The target is a cyclic nucleotide-binding domain-containing protein from an unclassified Synechococcus.

Target sequence: MSQSTPELSTIAALSGSRPTRHVKAGDIIFQPGDHGDVLYGVVSGTIALTWGSELSETVGPGGCFGVGALVDPEHRRFGTATAISDAELLEMDRPEFLFAVQELPMFGLEMLHDLECRLQELKRSVAER

Starting minibinder sequence: SFLEFFKKKNLSIEEVEEVIYYLKYELEYGGGDNPEEIIELLLYVFKDIFKNYKSPKFAFFFS

Backbone model:
């Protein structure tokens, strides 16, 4: 189906010069306890992240998940990542990520924007208490 | 240095926002003098945020 436009997603831009991984709807990308040494960027399709029985989030084109791989060489996945649709994923380990941000600083800015949005949501929930 | 100060654990939400603001500025305008240090700080902030803010919002990002 429709992809995000290149000017809206650095993952789309990065995928133009790197191999991508294709998965089918229903494929499990990782599950709890798996060693995780790559982050994932969604080029196309939708991934569901679930943690326990009650918590879920979806990640669509331009989004990233599995970022714990960048900060801990012993990282173990906390939840399950499942393809809801056929999907195309960009995988990057820590050296590949560092290189990607050097080549395309906007990629780092987009990740910081995502974190900033998550911080604002946390601040709102704390303020309501 | 300023960056060394923020490598401490237990950053407040406001301090994390300050680090994020600084990193955004460095990525936009800081140039290539020390891209490794900027990227390392980015990764350190990711690690610190996850350890200090165990909420679903961050858990899914880092999973």
């Amino acid at each position: 189906m429709s992809q995000s436009t290149p000017e809206l997603s650095t993952i789309a831009a990065l995928s133009g010069s790197r191999p991508t991984r294709h998965v089918k709807a229903g494929d499990i990308i990782f599950q709890p306890g798996d060693h995780g040494d790559v982050l994932y960027g969604v080029v196309s399709g939708t991934i569901a992240l679930t943690w326990g029985s009650e918590l879920s989030e979806t990640v669509g084109p331009g989004g990233c998940f599995g970022v714990g791989a960048l900060v801990d060489p012993e990282h173990r996945r906390f939840g399950t990542a499942t393809a809801i649709s056929d999907a195309e994923l960009l995988e990057m380990d820590r050296p590949e990520f560092l290189f990607a941000v050097q080549e395309l600083p906007m990629f780092g800015l987009e990740m910081l924007h995502d974190l900033e949005c998550r911080l604002q949501e946390l601040k709102r929930s704390v303020a309501e208490r | 240095s300023f960056l060394e100060f923020f490598k401490k654990k237990n950053l407040s939400i406001e301090e994390v926002e300050e680090v994020i603001y600084y990193l955004k500025y460095e990525l936009e305008y800081g140039g290539g003098d020390n891209p490794e240090e900027i990227i390392e700080l980015l990764l350190y902030v990711f690690k610190d945020i996850f350890k200090n803010y165990k909420s679903p919002k961050f858990a899914f990002f880092f999973s």

All structures and changes in binding described here are computed predictions, and none has been checked by experiment.

The first mutant carries Ser63→Asn at the binder's C-terminus and is predicted to bind better than the starting design. Serine lies against the target's Phe30 and hydrogen-bonds to the backbone of its Gly79, while the binder's main chain bonds to target His75. Asparagine keeps all of this, and also packs on target Phe78 and bonds to its backbone. The longer amide side chain probably fastens the tail more securely to this loop. The mutant becomes the running best.

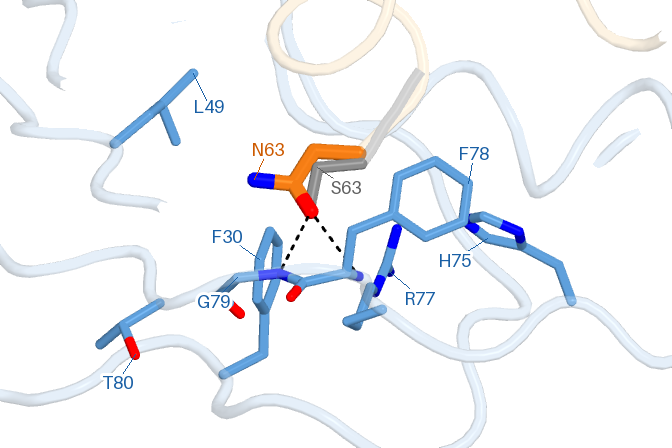
Ser63→Asn, with the old side chain in gray, the new one in orange and target residues, including Phe30, His75, Phe78 and Gly79, in blue. These views use one predicted model apiece and draw its polar contacts as dashes; only those that persist from model to model count as bonds in the text.

Phe46→Tyr/Phe60→Lys/Phe61→Ile is predicted to bind far worse. In the running best, Phe46 of the binder's third helix sits among the target's hydrophobic Val67, Leu70, Phe97, Met111 and Leu115. In the tail, Phe60 lies on the target's strands around Trp51, and Phe61 packs between target Val67 and the helix bearing Leu115 and Arg118. The mutant has no reliable pose, so its contacts are unknown and no single substitution can be blamed.

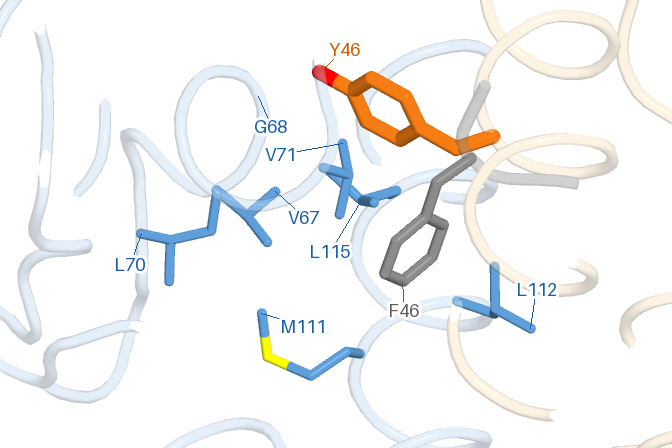
Phe46→Tyr, shown with target Val67, Leu70, Met111 and Leu115.

With Lys24→Asn/Phe60→Met, the design is less likely to bind, by the model. Lys24, on the binder's second helix, packs on the target's Leu109 and Leu112 and forms a salt bridge with its Glu116. The shorter, neutral asparagine keeps only Leu109. Methionine retains most of Phe60's strand contacts but loses target Leu55. The missing salt bridge is a plausible cost, although either substitution could contribute.

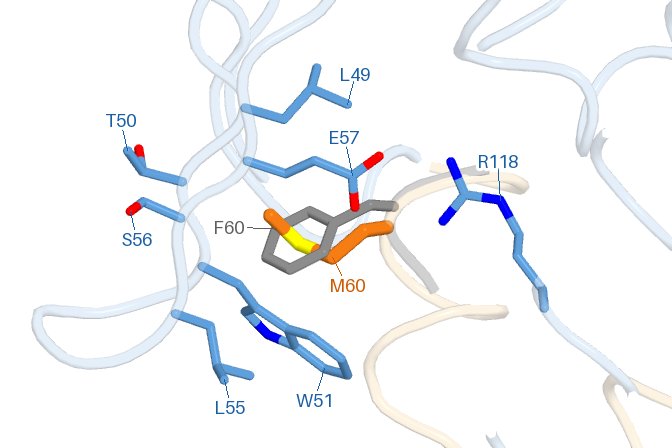
Phe60→Met, shown with target Leu49, Trp51, Leu55 and Glu57.

Leu42→Ile/Phe62→Arg is predicted to bind much worse. The binder's Leu42, in the third helix, fits against target Phe97, Val101 and Leu112, while its Phe62 packs on target Val67, Gly68 and Leu115. The model cannot place the mutant with confidence. Isoleucine branches closer to the backbone and arginine brings charge to a largely nonpolar site, so either might disturb the fit.

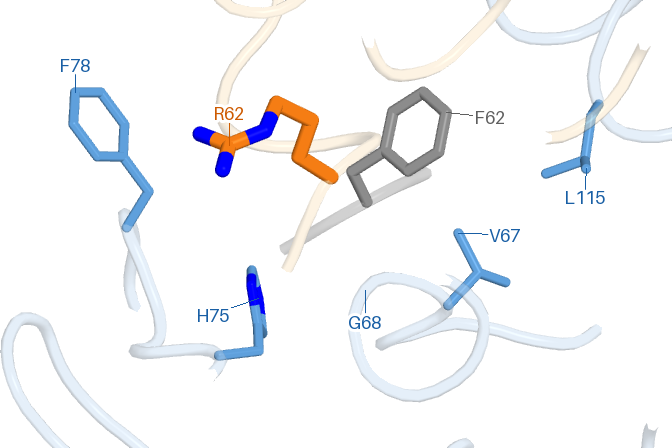
Phe62→Arg, shown with target Val67, Gly68, His75, Phe78 and Leu115.

The mutant Leu43→Val/Ala59→Tyr is predicted to bind worse. Leu43 reaches from the binder's third helix to target Leu70, Arg94, Phe97 and Leu98, whereas the shorter valine touches only Val71. In the tail, tyrosine keeps alanine's contact with target Trp51 and adds Phe78, but the binder's Phe61 loses its backbone hydrogen bond to target Gly66. The lost packing at position 43 may outweigh what the new ring adds.

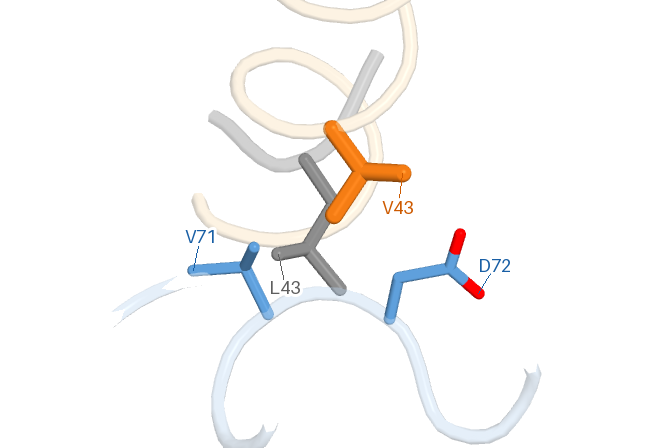
Leu43→Val near target Val71 and Asp72, with the old binder laid onto the new pose.

Ile49→Trp alone makes the design far less likely to bind, by the model. Ile49 sits late in the binder's third helix and rests on the target's Leu115. No dependable pose emerges for the mutant. Tryptophan is also hydrophobic, so the likely difficulty is the size and shape of its indole ring against the target helix.

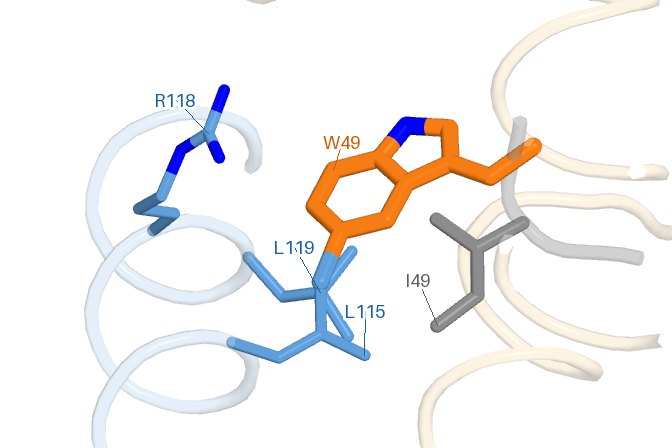
Ile49→Trp, shown with target Leu115, Arg118 and Leu119.

For Phe60→His, the prediction is much worse binding. The binder's phenylalanine spreads over target Leu49, Thr50, Trp51, Leu55, Ser56 and Glu57, and the mutant cannot be positioned reliably. Histidine's smaller, more polar ring may give up that packing without finding another interaction to replace it.

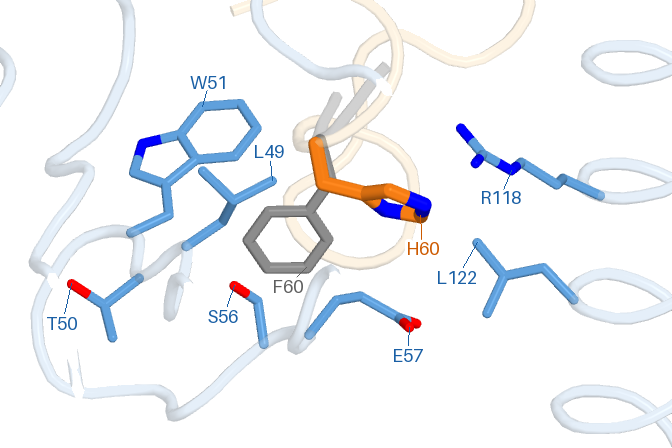
Phe60→His, shown with target Leu49, Trp51, Glu57 and Arg118.

Glu17→Leu/Phe46→Tyr is predicted to bind far worse. Glu17, on the binder's second helix, hydrogen-bonds to target Gln120 and forms a salt bridge with target Lys123, and leucine can do neither. Tyrosine adds a hydroxyl to a ring with hydrophobic neighbors, where it may lack a partner. Both explanations are reasonable, but the pair is not separated and the resulting pose is uncertain.

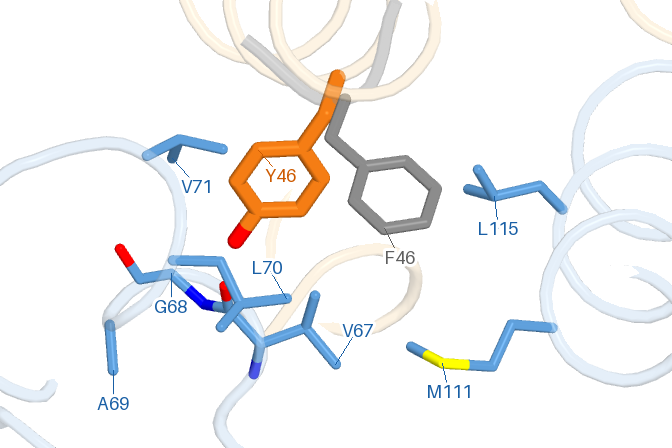
Phe46→Tyr near target Val67, Leu70, Met111 and Leu115, with the mutant laid onto the earlier design's pose.

By the model, Ala59→Leu/Phe61→Lys is much less likely to bind. The binder's Ala59 touches only target Trp51. Its Phe61 does more, hydrogen-bonding backbone to backbone with target Gly66 and Val67 and packing on Val67, Asp114, Leu115 and Arg118. There is no trustworthy pose to inspect. Losing this ring may unseat the tail, though the bulkier residue at 59 could also interfere.

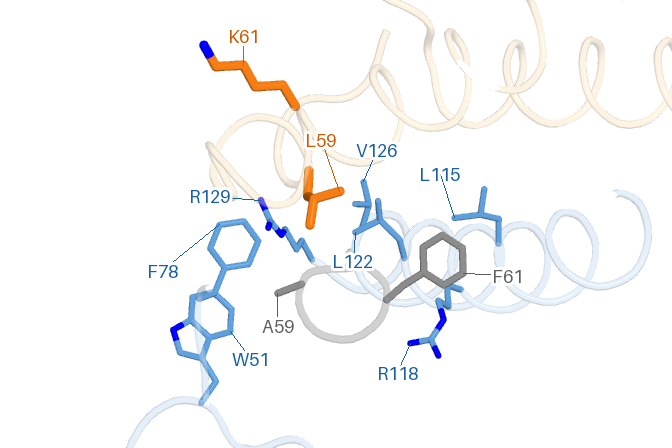
Ala59→Leu and Phe61→Lys near target Trp51, Phe78, Leu115 and Arg118, with the mutant laid onto the earlier design's pose.

Leu23→Lys/Lys24→Arg/Phe62→Leu is also predicted to bind far worse. The binder's Leu23 packs on target Leu112, a nonpolar partner poorly suited to lysine's charge. Arginine preserves the charge that position 24 offers target Glu116, while leucine at 62 stays hydrophobic but gives up the flat ring. With no settled pose, these effects cannot be untangled.

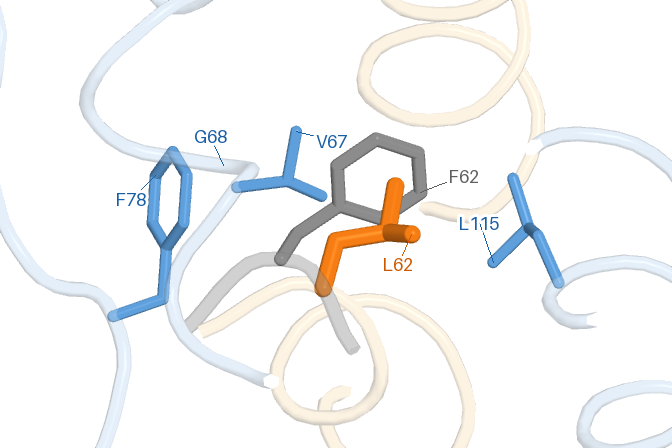
Phe62→Leu, shown with target Val67, Gly68, Phe78 and Leu115.

Phe62→Gln on its own is predicted to bind much worse, and its placement is unreliable. Besides packing, the binder's Phe62 hydrogen-bonds through its backbone to target Gly68 and His75. Glutamine has the same backbone, so the side chain evidently matters. The ring probably helps hold the tail where those bonds can form, which also fits the mutants containing arginine or leucine here.

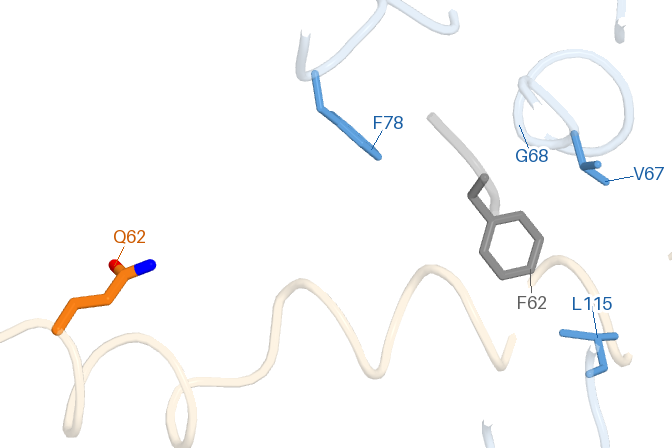
Phe62→Gln near target Val67, Gly68, Phe78 and Leu115, with the mutant laid onto the earlier design's pose.

Ile39→Ala/Tyr53→Leu is predicted to bind better. Early in the binder's third helix, alanine keeps isoleucine's contacts with target Leu98 and Val101 but releases Gln102. The neighboring binder residues Glu36 and Glu40 now reach Gln102 and Leu98, respectively. In the loop after the helix, Tyr53 packs on target Leu122, whereas leucine only grazes Leu119. A smaller residue at 39 may let the helix settle differently, but the contacts do not clearly explain the gain. Both substitutions join Asn63 in the running best.

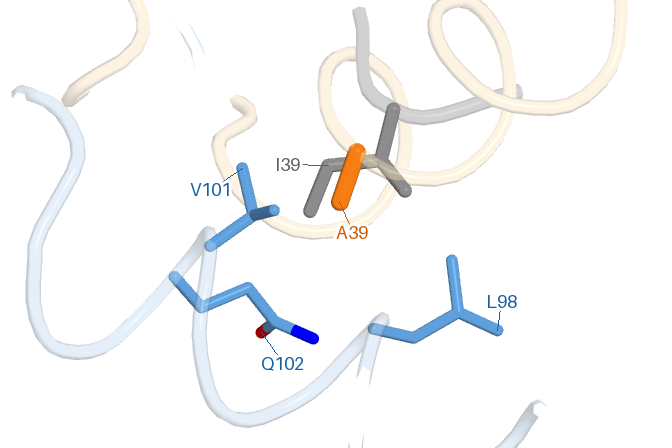
Ile39→Ala, shown with target Leu98, Val101 and Gln102.

Lys47→Gln/Ile49→Trp is far less likely to bind than the new running best, by the model. Glutamine, in the binder's third helix, keeps lysine's packing on target Val71 and adds a hydrogen bond to its backbone. Isoleucine makes only marginal contact with target Leu115, while tryptophan packs on both Leu115 and Leu119. However, the binder's Phe61 loses Leu115 and its Phe46 loses target Phe97, suggesting that the indole gains its contacts at the expense of other residues.

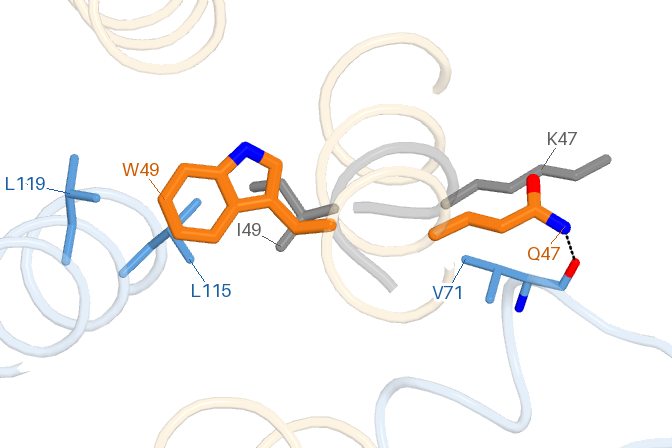
Lys47→Gln and Ile49→Trp, shown with target Val71, Leu115 and Leu119.

Lys47→Gln by itself is predicted to bind about as well as the running best. The hydrogen bond to the backbone of target Val71 appears again, with no clear net benefit, and the binder's Phe50 loses contact with target His75. This points to tryptophan as the source of the previous mutant's large loss. The running best is unchanged.

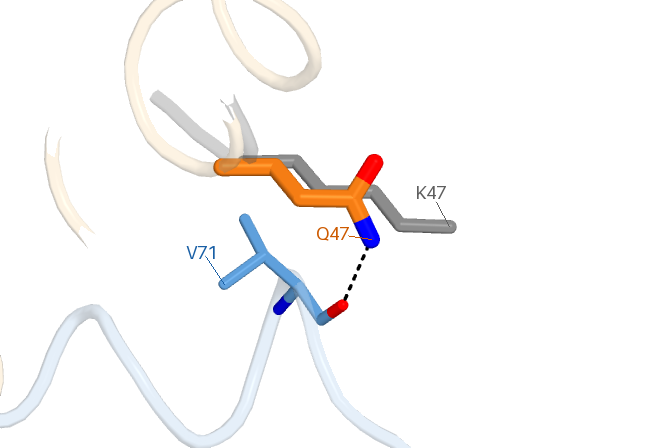
Lys47→Gln, shown with target Val71.

The combination Lys47→Gln/Leu53→Phe/Phe60→Lys is predicted to bind better. Glutamine again bonds to target Val71, and phenylalanine at 53 recovers the packing on target Leu122 that tyrosine had. Lys60 leaves most of the old ring's strand contacts and lies along target Glu57, Val59 and Arg118. It forms a salt bridge with target Asp114 and a backbone hydrogen bond with Gly66, despite sitting near the like charge of Arg118.

Lysine's reach and charge may give it an alternative to ring packing that methionine and histidine lack. Its presence in the earlier mutant with Tyr46 and Ile61 suggests that the surrounding residues matter too. Since Gln47 is neutral alone, the gain probably involves position 53, position 60 or both. All three substitutions are carried forward.

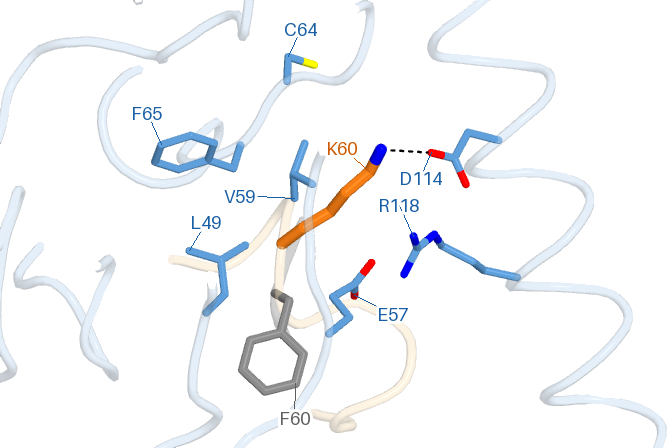
Phe60→Lys, shown with target Glu57, Val59, Asp114 and Arg118.

Phe50→Pro is predicted to bind far worse. Phe50, at the end of the binder's third helix, covers target Val67, Gly68 and Val71, while proline makes no lasting contact. The binder's Gln47 also loses its hydrogen bond to Val71, and its Lys54 comes away from target Trp51 and Phe78. Proline removes the aromatic surface and cannot donate a helical hydrogen bond, so it may also distort the path into the tail.

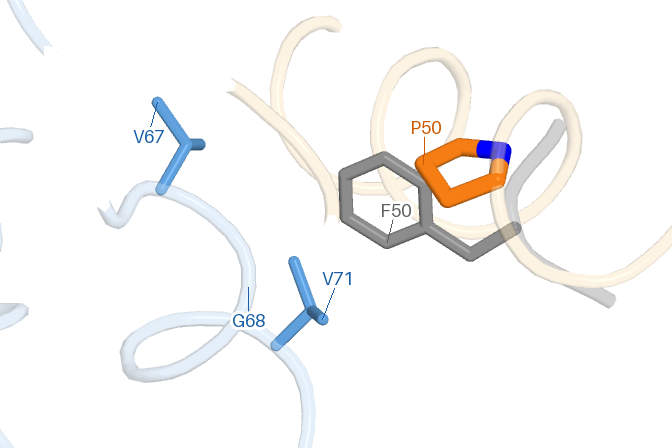
Phe50→Pro, shown with target Val67, Gly68 and Val71.

Leu43→Ala leaves the design much less likely to bind, by the model. Of leucine's target partners, Leu70, Val71, Arg94, Phe97 and Leu98, alanine keeps only Val71. The binder's Leu42 loses target Phe97, and a new salt bridge from binder Glu40 to target Arg94 does not compensate. As with valine, the side chain appears too short to fill this mostly hydrophobic site.

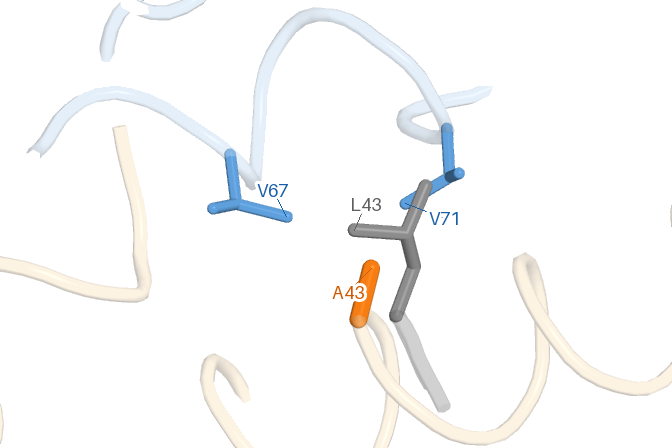
Leu43→Ala near target Val67 and Val71, with the old binder laid onto the new pose.

Much worse binding is predicted with Phe46→His/Ile49→Trp. In the running best, the binder's Phe46 packs on target Val67, Met111 and Leu115, and its Ile49 on Leu115 and Leu119. The mutant has no reliable pose. A polar ring may suit the site at 46 poorly, but tryptophan at 49 is already costly alone, so histidine's share is unknown.

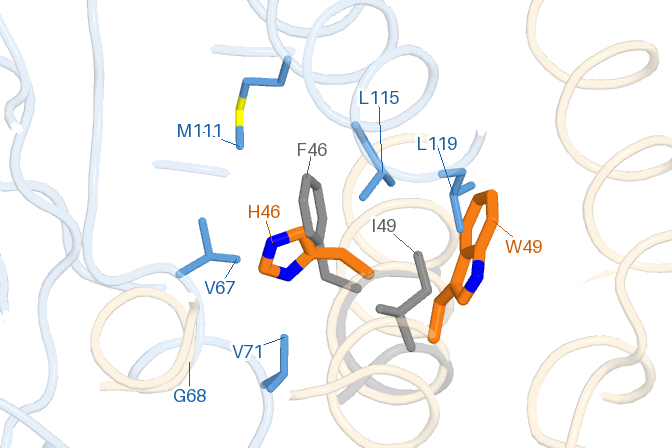
Phe46→His and Ile49→Trp near target Val67, Met111, Leu115 and Leu119, with the mutant laid onto the earlier design's pose.

Leu23→Ala/Ile49→Trp/Phe50→Pro is predicted to bind far worse, and the model finds no convincing placement. Alanine shortens the binder side chain that meets target Leu112, while the other substitutions alter the end of the third helix, facing target Leu115 and Val67. Trp49 and Pro50 each cause a large predicted loss alone, so this mutant says little about position 23.

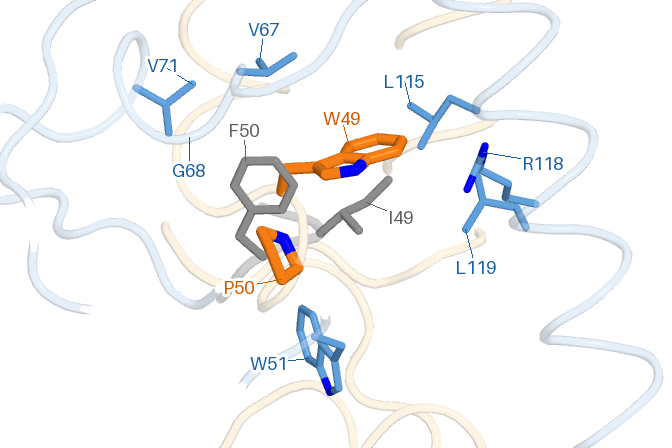
Ile49→Trp and Phe50→Pro near target Val67, Val71, Leu115 and Leu119, with the mutant laid onto the earlier design's pose.

The best design overall differs from the start by Ile39→Ala/Lys47→Gln/Tyr53→Phe/Phe60→Lys/Ser63→Asn. It is predicted to bind far better than the starting design, and its interface is modelled with confidence.

Final sequence: SFLEFFKKKNLSIEEVEEVIYYLKYELEYGGGDNPEEIAELLLYVFQDIFKNFKSPKFAKFFN

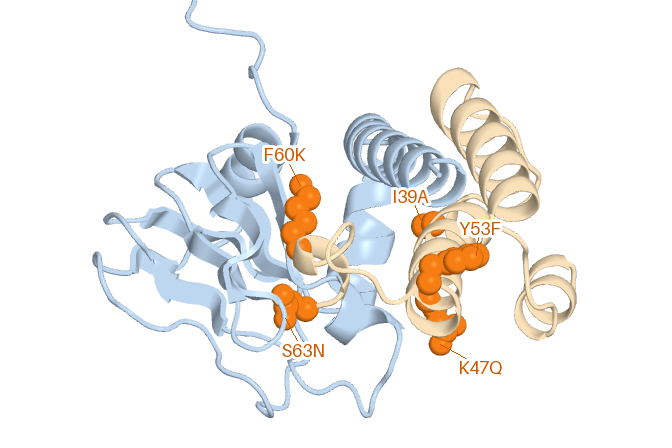
The final complex, with the target in pale blue, the binder in pale orange and the side chains that differ from the start as orange spheres.

For this target, the predictions favor a hydrophobic helical face paired with a tail held by rings and backbone hydrogen bonds. On the binder's third helix, they favor leucine at 43 reaching target Leu70 and Phe97, isoleucine at 49 against Leu115 and Leu119, and phenylalanine at 50 over Val67 and Val71. Position 39 accepts alanine, and 47 takes lysine or glutamine.

In the tail, they favor phenylalanine at 62, which ends up against target Trp51 and Phe78, and asparagine at 63, bonding to the backbone of the target's Phe78 and Gly79. Phe53 on target Leu122 and Lys60 paired with target Asp114 are favored as a combination. The binder's Leu23, Leu42, Phe46 and Phe61 also look worth keeping, as do the salt bridges from its Glu17 and Lys24 to target Lys123 and Glu116, although these positions change only alongside others.

The predictions weigh against shortening Leu43 and against tryptophan at 49, proline at 50, histidine at 60 and a polar replacement for Phe62. They favor side chains that fit without displacing their neighbors, since an added contact or hydrogen bond does not by itself ensure better predicted binding.